# Minibinder variants against a Cobitoidei galectin

The target is a galectin from Cobitoidei, possibly a single domain of the protein.

Target sequence: MSEPGTTKRTMLGEILRYHTSQAVPCITAIDGPLKPGKGFIIRGIVNTNPTRIDINFRHKHGIAFHFNPRFTENRIVCNTCDVAWGEPEYPSAMPFKAGQPFEVYIYCTDRGFNVFVDGNQIHTYNHRFKQLNDIDVLGVRGDLQVTSVVA

Starting minibinder: MSEESEEEEEEEKLLKAYYALKDIVEANDVSGMTKEEAKEFVDGYLGDDYTPEEKAHNAKLFEDLIRRKKRRLRRQ

Predicted complex (target, then binder):
């Protein structure tokens, strides 16, 4: 990861490049095998009348970690889908708000995924799909505009 | 109700493209392609069933796959 990203984009340039931030659903290849120590950043803006957002860490045959803010239920649902959906987990907070920007940081540890929203840890999701090397795609879809994905 | 289903179908289409491109990158030496050559290859290989936005997304996926392979080979 030596390529300099543009950490300070010009304000006008960002406005005029709005079409690149609206590509949902989108998928991003995960750089290298997923392993403890890798972190992921998803930045976006929640739509004004949102129903749901999905952030999915996937392997070829399913979803290893599904992170699912549900605005209609005012809660986040976390789960895994291999052959079928497993038992849901419910983080204790729902920090996403209609129309507001957000930053999700997901950090992979030996035990699971530590999930932070706007700098506050809201959940630890223990690994259920344990073949971490097979997790190779980060998918984002739903009622948001994605402004950046760092994987 | 079908909105969620349509979004799932769109995602599956993008996933299919990703795994097809991954097979190409793993089986071939494509590290010498320029960004323009890579986009032209991807557009031709995957065909016309993609919107311009999806084509840009697929080209970015291909570039990312190439970078991942280069990093992996350097570590060996």
């Amino acid at each position: 990861m030596s390529e300099p990203g543009t950490t300070k984009r010009t304000m006008l340039g960002e406005i005029l490049r709005y079409h690149t931030s609206q590509a949902v659903p989108c998928i991003t290849a995960i750089d290298g095998p997923l392993k403890p120590g890798k972190g992921f950043i998803i930045r976006g803006i929640v739509n004004t009348n949102p129903t749901r957002i999905d952030i999915n860490f996937r392997h070829k045959h399913g979803i290893a970690f599904h992170f699912n803010p549900r605005f209609t239920e005012n809660r986040i649902v976390c789960n895994t889908c291999d052959v079928a959906w497993g038992e849901p987990e419910y983080p204790s907070a729902m920090p996403f708000k209609a129309g507001q920007p957000f930053e999700v940081y997901i950090y992979c540890t030996d035990r699971g995924f530590n999930v932070f929203v706007d700098g506050n840890q809201i959940h630890t999701y223990n690994h259920r799909f344990k073949q971490l090397n097979d997790i190779d795609v980060l998918g984002v879809r739903g009622d948001l505009q994605v402004t950046s994905v760092v994987a | 109700m079908s909105e969620e289903s349509e979004e799932e179908e769109e995602e599956e289409k993008l996933l299919k493209a990703y795994y097809a491109l991954k097979d190409i990158v793993e089986a071939n030496d494509v590290s010498g392609m320029t960004k323009e050559e890579a986009k032209e290859f991807v557009d031709g290989y995957l065909g016309d069933d993609y919107t311009p936005e999806e084509k840009a997304h697929n080209a970015k996926l291909f570039e990312d796959l190439i970078r991942r392979k280069k990093r992996r080979l350097r570590r060996q």

All structures and binding outcomes here are computed predictions, not measurements.

## E4->D/E7->S/E11->K

Once E4->D/E7->S/E11->K is introduced, the predicted interaction with the target weakens, and the starting design remains the running best. In the binder's first helix, E4 and E11 originally form salt bridges with target R52 and R141, while E7 hydrogen-bonds to the target's G142 backbone. The variant cannot be placed reliably, but shortening two side chains and reversing a charge plausibly disrupts this network.

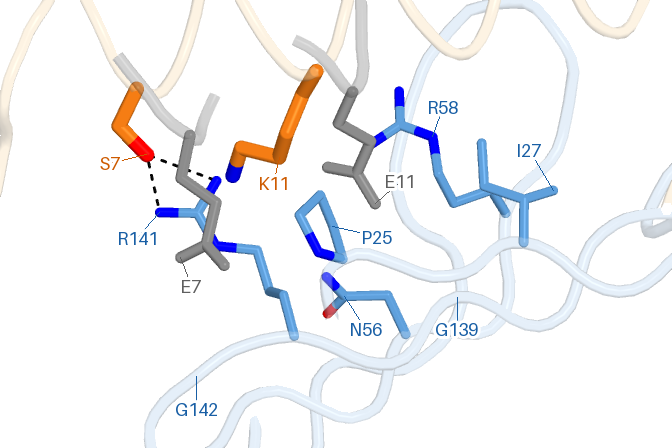
E11->K and E7->S near target P25, R141 and G142, with old side chains gray, new ones orange and target residues blue. Dashes in these pictures mark polar contacts in a single prediction; the description keeps to bonds found in a majority of the models.

## E10->W/Y19->K

E10->W/Y19->K, compared with the running best, produces looser predicted binding. Before the change, E10 lies against target P25, and Y19, further along the first helix, contacts and hydrogen-bonds to target D136 and the K60 backbone. No dependable binding mode emerges, although losing tyrosine's ring and hydroxyl is one possible cause.

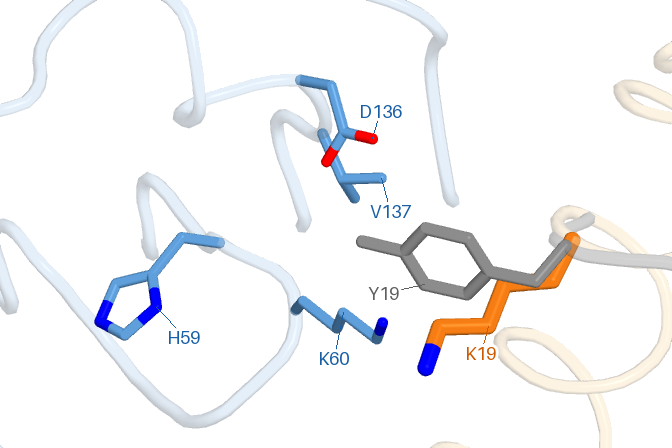
Y19->K beside target H59, K60, D136 and V137.

## E10->D/Y19->L

Variant E10->D/Y19->L shows a predicted loss in affinity. Aspartate shortens the side chain facing target P25, and leucine cannot reproduce the hydrogen bonds of binder Y19. The placement is again uncertain, so neither explanation can be checked against new contacts.

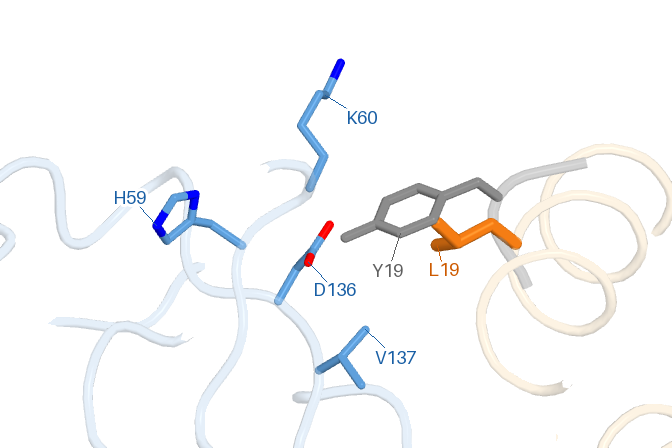
Y19->L beside target H59, K60, D136 and V137.

## E4->S/E11->A/L15->W

The E4->S/E11->A/L15->W variant is predicted to bind more weakly than the running best. It removes the acids paired with target R52 and R141 and enlarges the first-helix leucine that rests on target I27 and R58. Lost charge pairing or crowding could be responsible, but the complex is too uncertain to tell.

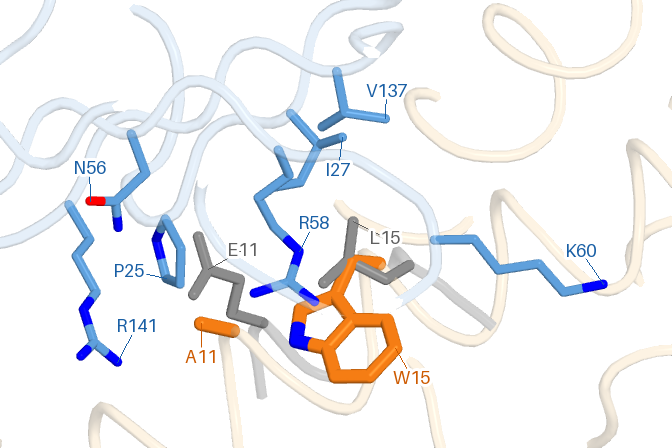
E11->A and L15->W near target P25, I27, R58 and R141.

## E4->M/R68->H

Swapped into the running best, E4->M/R68->H greatly boosts predicted binding, and both changes are carried forward. M4 gives up the salt bridge to target R52 and finds no stable partner. In the binder's third helix, R68's hydrogen bond to the target's I30 backbone gives way to H68 packing against target A29 and D31. A compact ring may suit this edge of the site, though the contacts do not readily explain so large a gain.

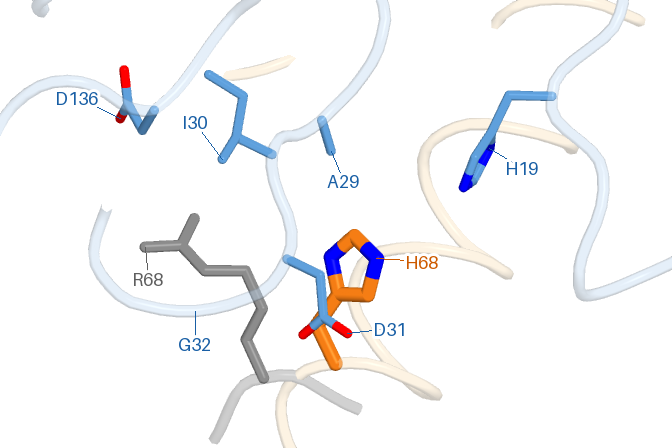
R68->H beside target A29, I30 and D31.

## E11->V/H68->I

With E11->V/H68->I introduced, the modelled interaction weakens sharply. V11 touches target P25 and R141 but cannot form glutamate's salt bridge to the arginine. I68 keeps histidine's neighbors, target A29 and D31. The lost charge pair is the most visible cost, although an apolar side chain beside the target's aspartate may also contribute.

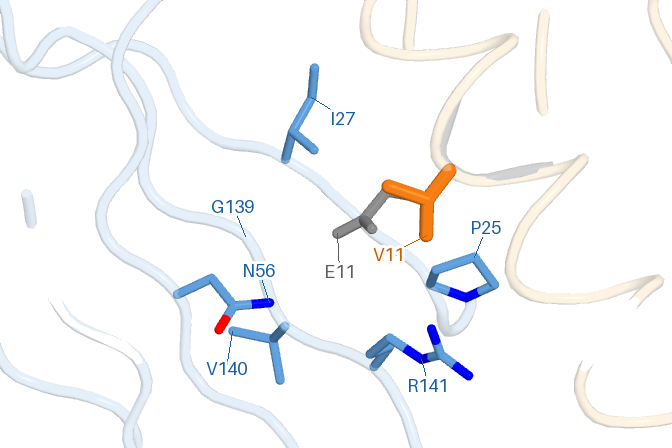
E11->V near target P25, I27 and R141.

## E7->Q/Y18->F

E7->Q/Y18->F produces tighter predicted binding and becomes the running best. Q7 keeps the hydrogen bond to the target's G142 backbone and its contact with P25, while shifting from target R141 toward V24 and G142. Binder M4 now reaches target R52 and R141. In the first helix, F18 loses tyrosine's hydrogen bond to the target's D136 backbone but still covers target I27, A29 and V137, suggesting that the ring matters more than the hydroxyl on this apolar patch.

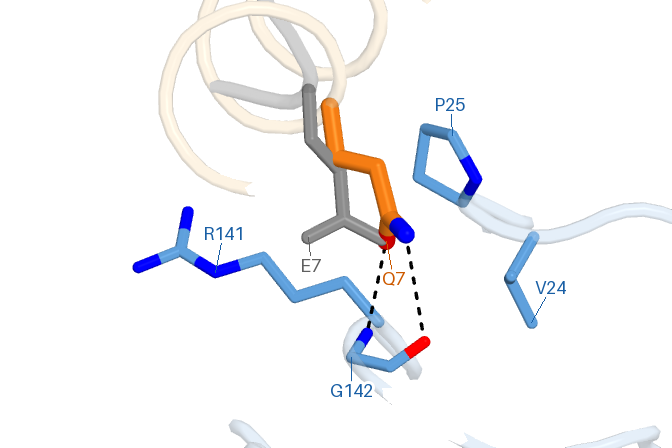
E7->Q beside target V24, P25, R141 and G142.

## M4->Q/L15->W

Variant M4->Q/L15->W shows a large predicted loss in affinity. Of methionine's target partners R52, R141 and G142, Q4 retains only R52. W15 keeps target R58 but loses leucine's contacts with I27 and V137. Although binder F18 and Y19 gain nearby contacts, the indole appears too bulky to settle onto these hydrophobic strand residues.

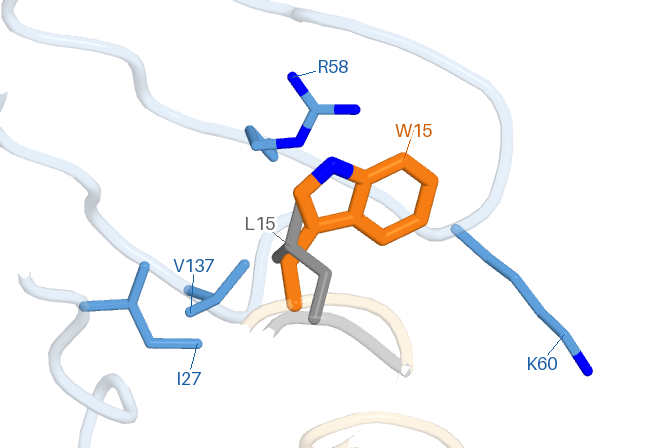
L15->W near target I27, R58, K60 and V137.

## E10->D/F18->S

Against the running best, the E10->D/F18->S variant is expected to bind more weakly. D10 still meets target P25, whereas S18 only grazes target I27 and V137 and loses A29. Binder L14 and L15 also each lose a hydrophobic contact. New contacts elsewhere apparently do not compensate for the missing ring.

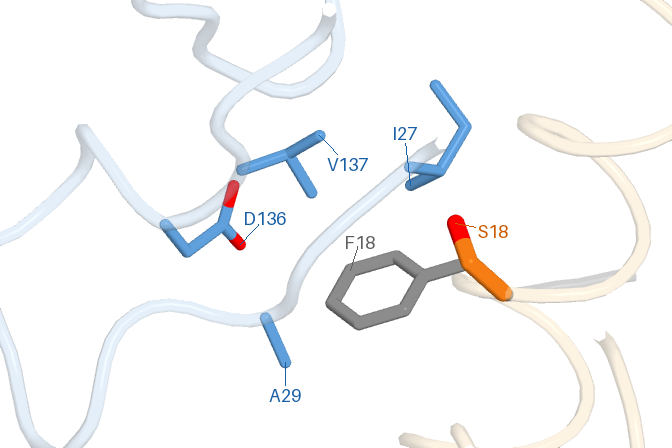
F18->S near target I27, A29, D136 and V137.

## M4->K/K22->L

The M4->K/K22->L change impairs predicted binding. K4 makes no lasting contact where methionine lay against target R52, R141 and G142, perhaps because the arginines repel it. In the first helix, L22 replaces lysine's salt bridge to target D136 with only a glancing contact. Either loss could account for the result.

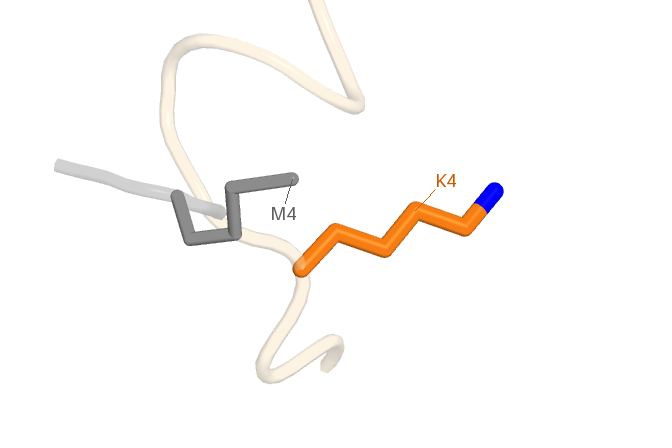
M4->K, with the previous binder superimposed on the new pose and no target residue near enough to be drawn.

## Q7->E/H68->M

Once Q7->E/H68->M is introduced, the predicted interaction weakens. E7 keeps the hydrogen bond to the target's G142 backbone but turns from target V24 back to R141, and binder M4 loses both target arginines. Glutamate here may therefore compete with methionine for that surface. M68 adds target I30 to histidine's contacts with A29 and D31, without a net benefit to the variant.

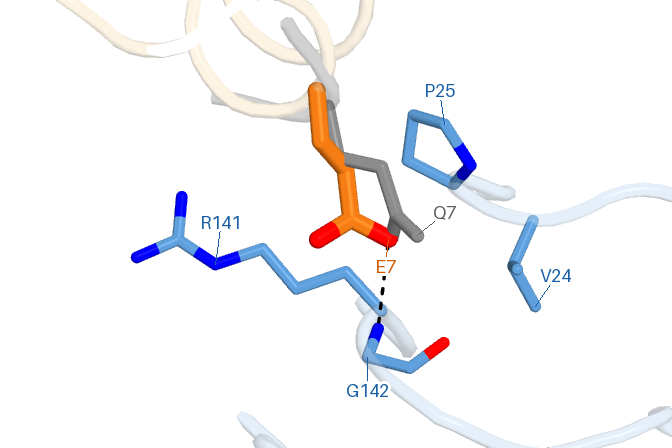
Q7->E beside target V24, P25, R141 and G142.

## K22->R/R71->T

K22->R/R71->T produces looser predicted binding than the running best. R22 preserves the salt bridge to target D136. In the third helix, however, the short, neutral T71 loses arginine's salt bridge to target D31 and makes no persistent contact, which is the likelier source of the loss.

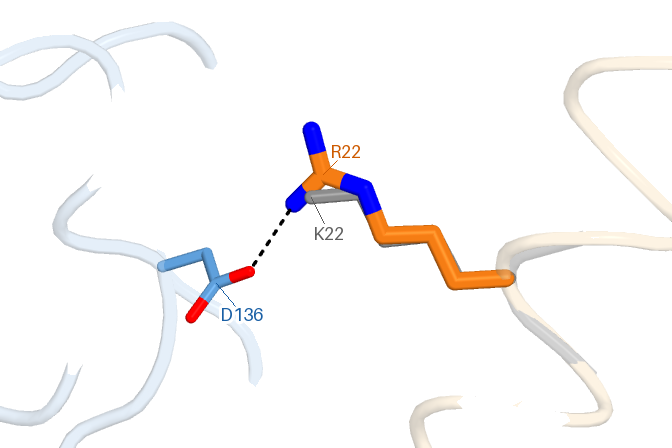
K22->R beside target D136.

## E6->K/E10->T/L15->M

Variant E6->K/E10->T/L15->M shows a predicted gain in affinity, and all three changes are kept. First-helix position 6 has no regular target partner before or after, T10 still meets target P25, and M15 retains leucine's contacts with target I27, R58 and V137. The additions lie nearby: binder E11 reaches target I27, and both E11 and E12 form salt bridges with target R58. Flexible methionine may permit this arrangement, but its contribution is not isolated.

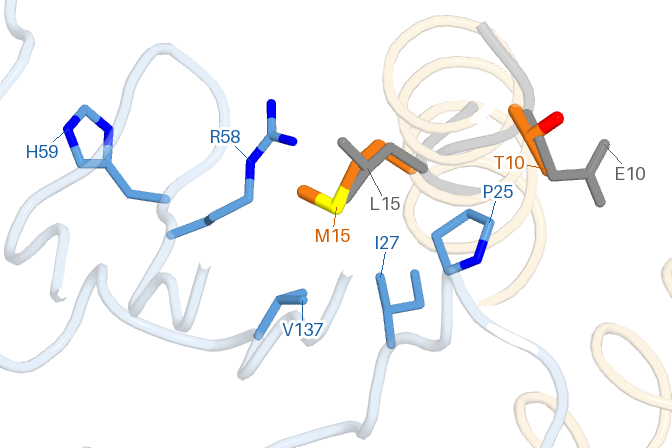
L15->M and E10->T near target P25, I27, R58 and V137.

## F18->H/H68->N

The F18->H/H68->N variant is predicted to bind more weakly than the running best. H18 touches only target I27, losing A29, D136 and V137, while N68 keeps target D31 but also loses A29. The smaller, more polar replacements seem to cover the hydrophobic patch poorly from both helices.

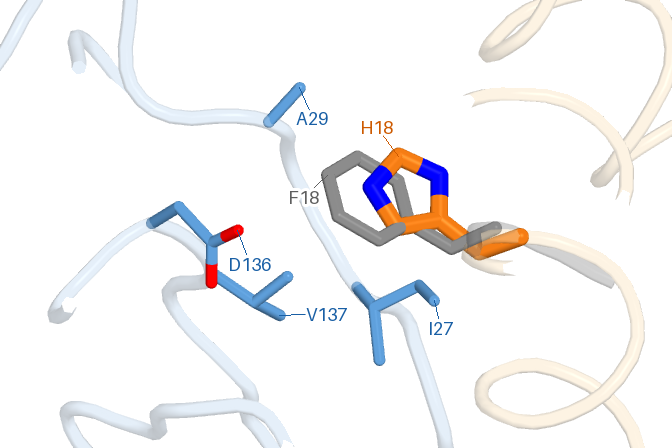
F18->H near target I27, A29, D136 and V137.

## E11->R/R71->F

Swapped into the running best, E11->R/R71->F impairs computed binding. R11 forfeits salt bridges to target R58 and R141 and brings a positive charge close to R58. F71 loses the salt bridge to target D31 without finding another partner. Charge complementarity thus deteriorates on both helices, a plausible reason for the decline.

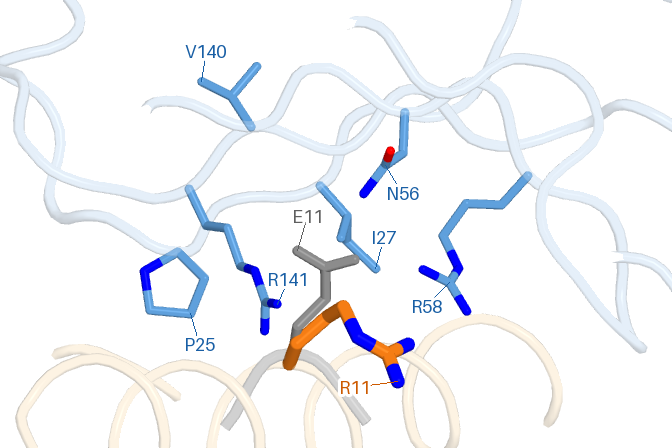
E11->R near target P25, R58 and R141.

## Q7->T/E8->Y/Y19->E

With Q7->T/E8->Y/Y19->E introduced, the predicted interaction weakens greatly. T7 loses the hydrogen bond to the target's G142 backbone. Its neighbor Y8 still touches target R141 but cannot form glutamate's salt bridge. E19 loses tyrosine's hydrogen bonds to target K60 and D136 and puts a negative charge near that aspartate. These losses probably accumulate along the first helix.

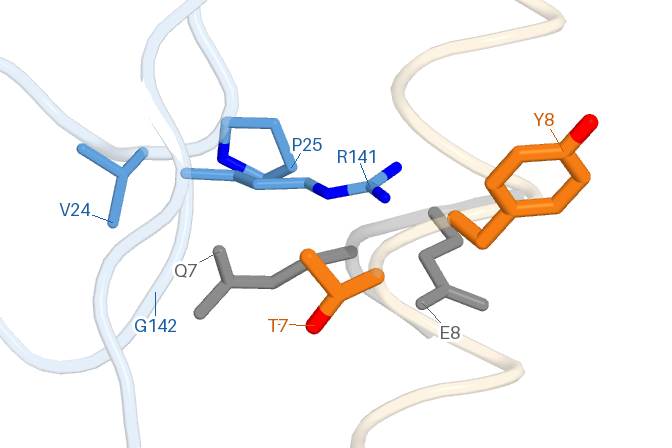
Q7->T and E8->Y near target V24, P25, R141 and G142.

## E11->I/F18->I/L61->E

E11->I/F18->I/L61->E produces much looser predicted binding, leaving the running best unchanged. I11 retains its packing but loses the salt bridges to target R58 and R141, and binder E12 also lets go of R58. I18 still covers target I27, A29 and V137. In the third helix, E61 trades leucine's contact with target I27 for hydrogen bonds to target T28 and the A29 backbone. These apparently cannot offset the lost charge pairs and hydrophobic contact.

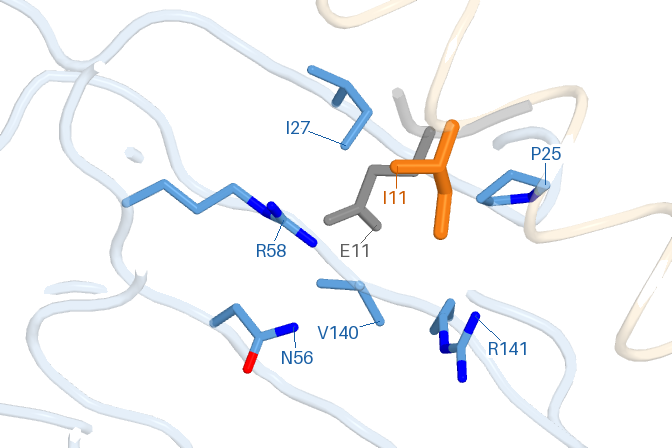
E11->I near target P25, I27, R58 and R141.

## Final design

The best design overall carries E4->M/E6->K/E7->Q/E10->T/L15->M/Y18->F/R68->H. Its interface is modelled with confidence, and its predicted binding is much stronger than that of the starting design.

Final minibinder: MSEMSKQEETEEKLMKAFYALKDIVEANDVSGMTKEEAKEFVDGYLGDDYTPEEKAHNAKLFEDLIRHKKRRLRRQ

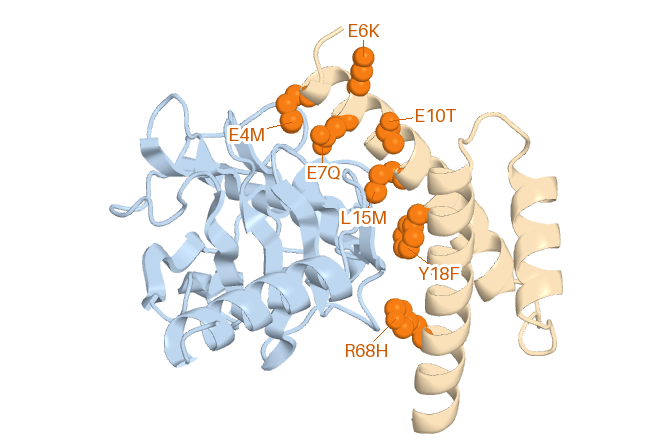
The whole final complex, with the target pale blue, the binder pale orange and side chains that differ from the start as orange spheres.

## What the predictions favor

The predictions favor a hydrophobic center flanked by matched charges. Because every variant combines changes, preferences at individual positions remain inferences.

At the center, binder L14, M15, F18 and L61 cover the patch formed by target P25, I27, A29 and V137, with binder H57 hydrogen-bonding to the target's I27 backbone. Position 15 suits methionine or leucine rather than tryptophan, and position 18 suits a large aromatic ring rather than serine or histidine.

Around this center, the favored binder presents E8, E11 and E12 to target R141 and R58, K22 to target D136, and R71 to target D31. Binder Y19 hydrogen-bonds to target K60 and D136. At the edges, M4 and Q7 fit beside target R141 and G142, T10 meets target P25, and H68 rests on target A29 and D31.

The changes to avoid are those that remove these charge pairs, place like charges together or uncover the hydrophobic patch. Every variant replacing binder E11, Y19, H68 or R71 is predicted to bind more weakly than the design it comes from.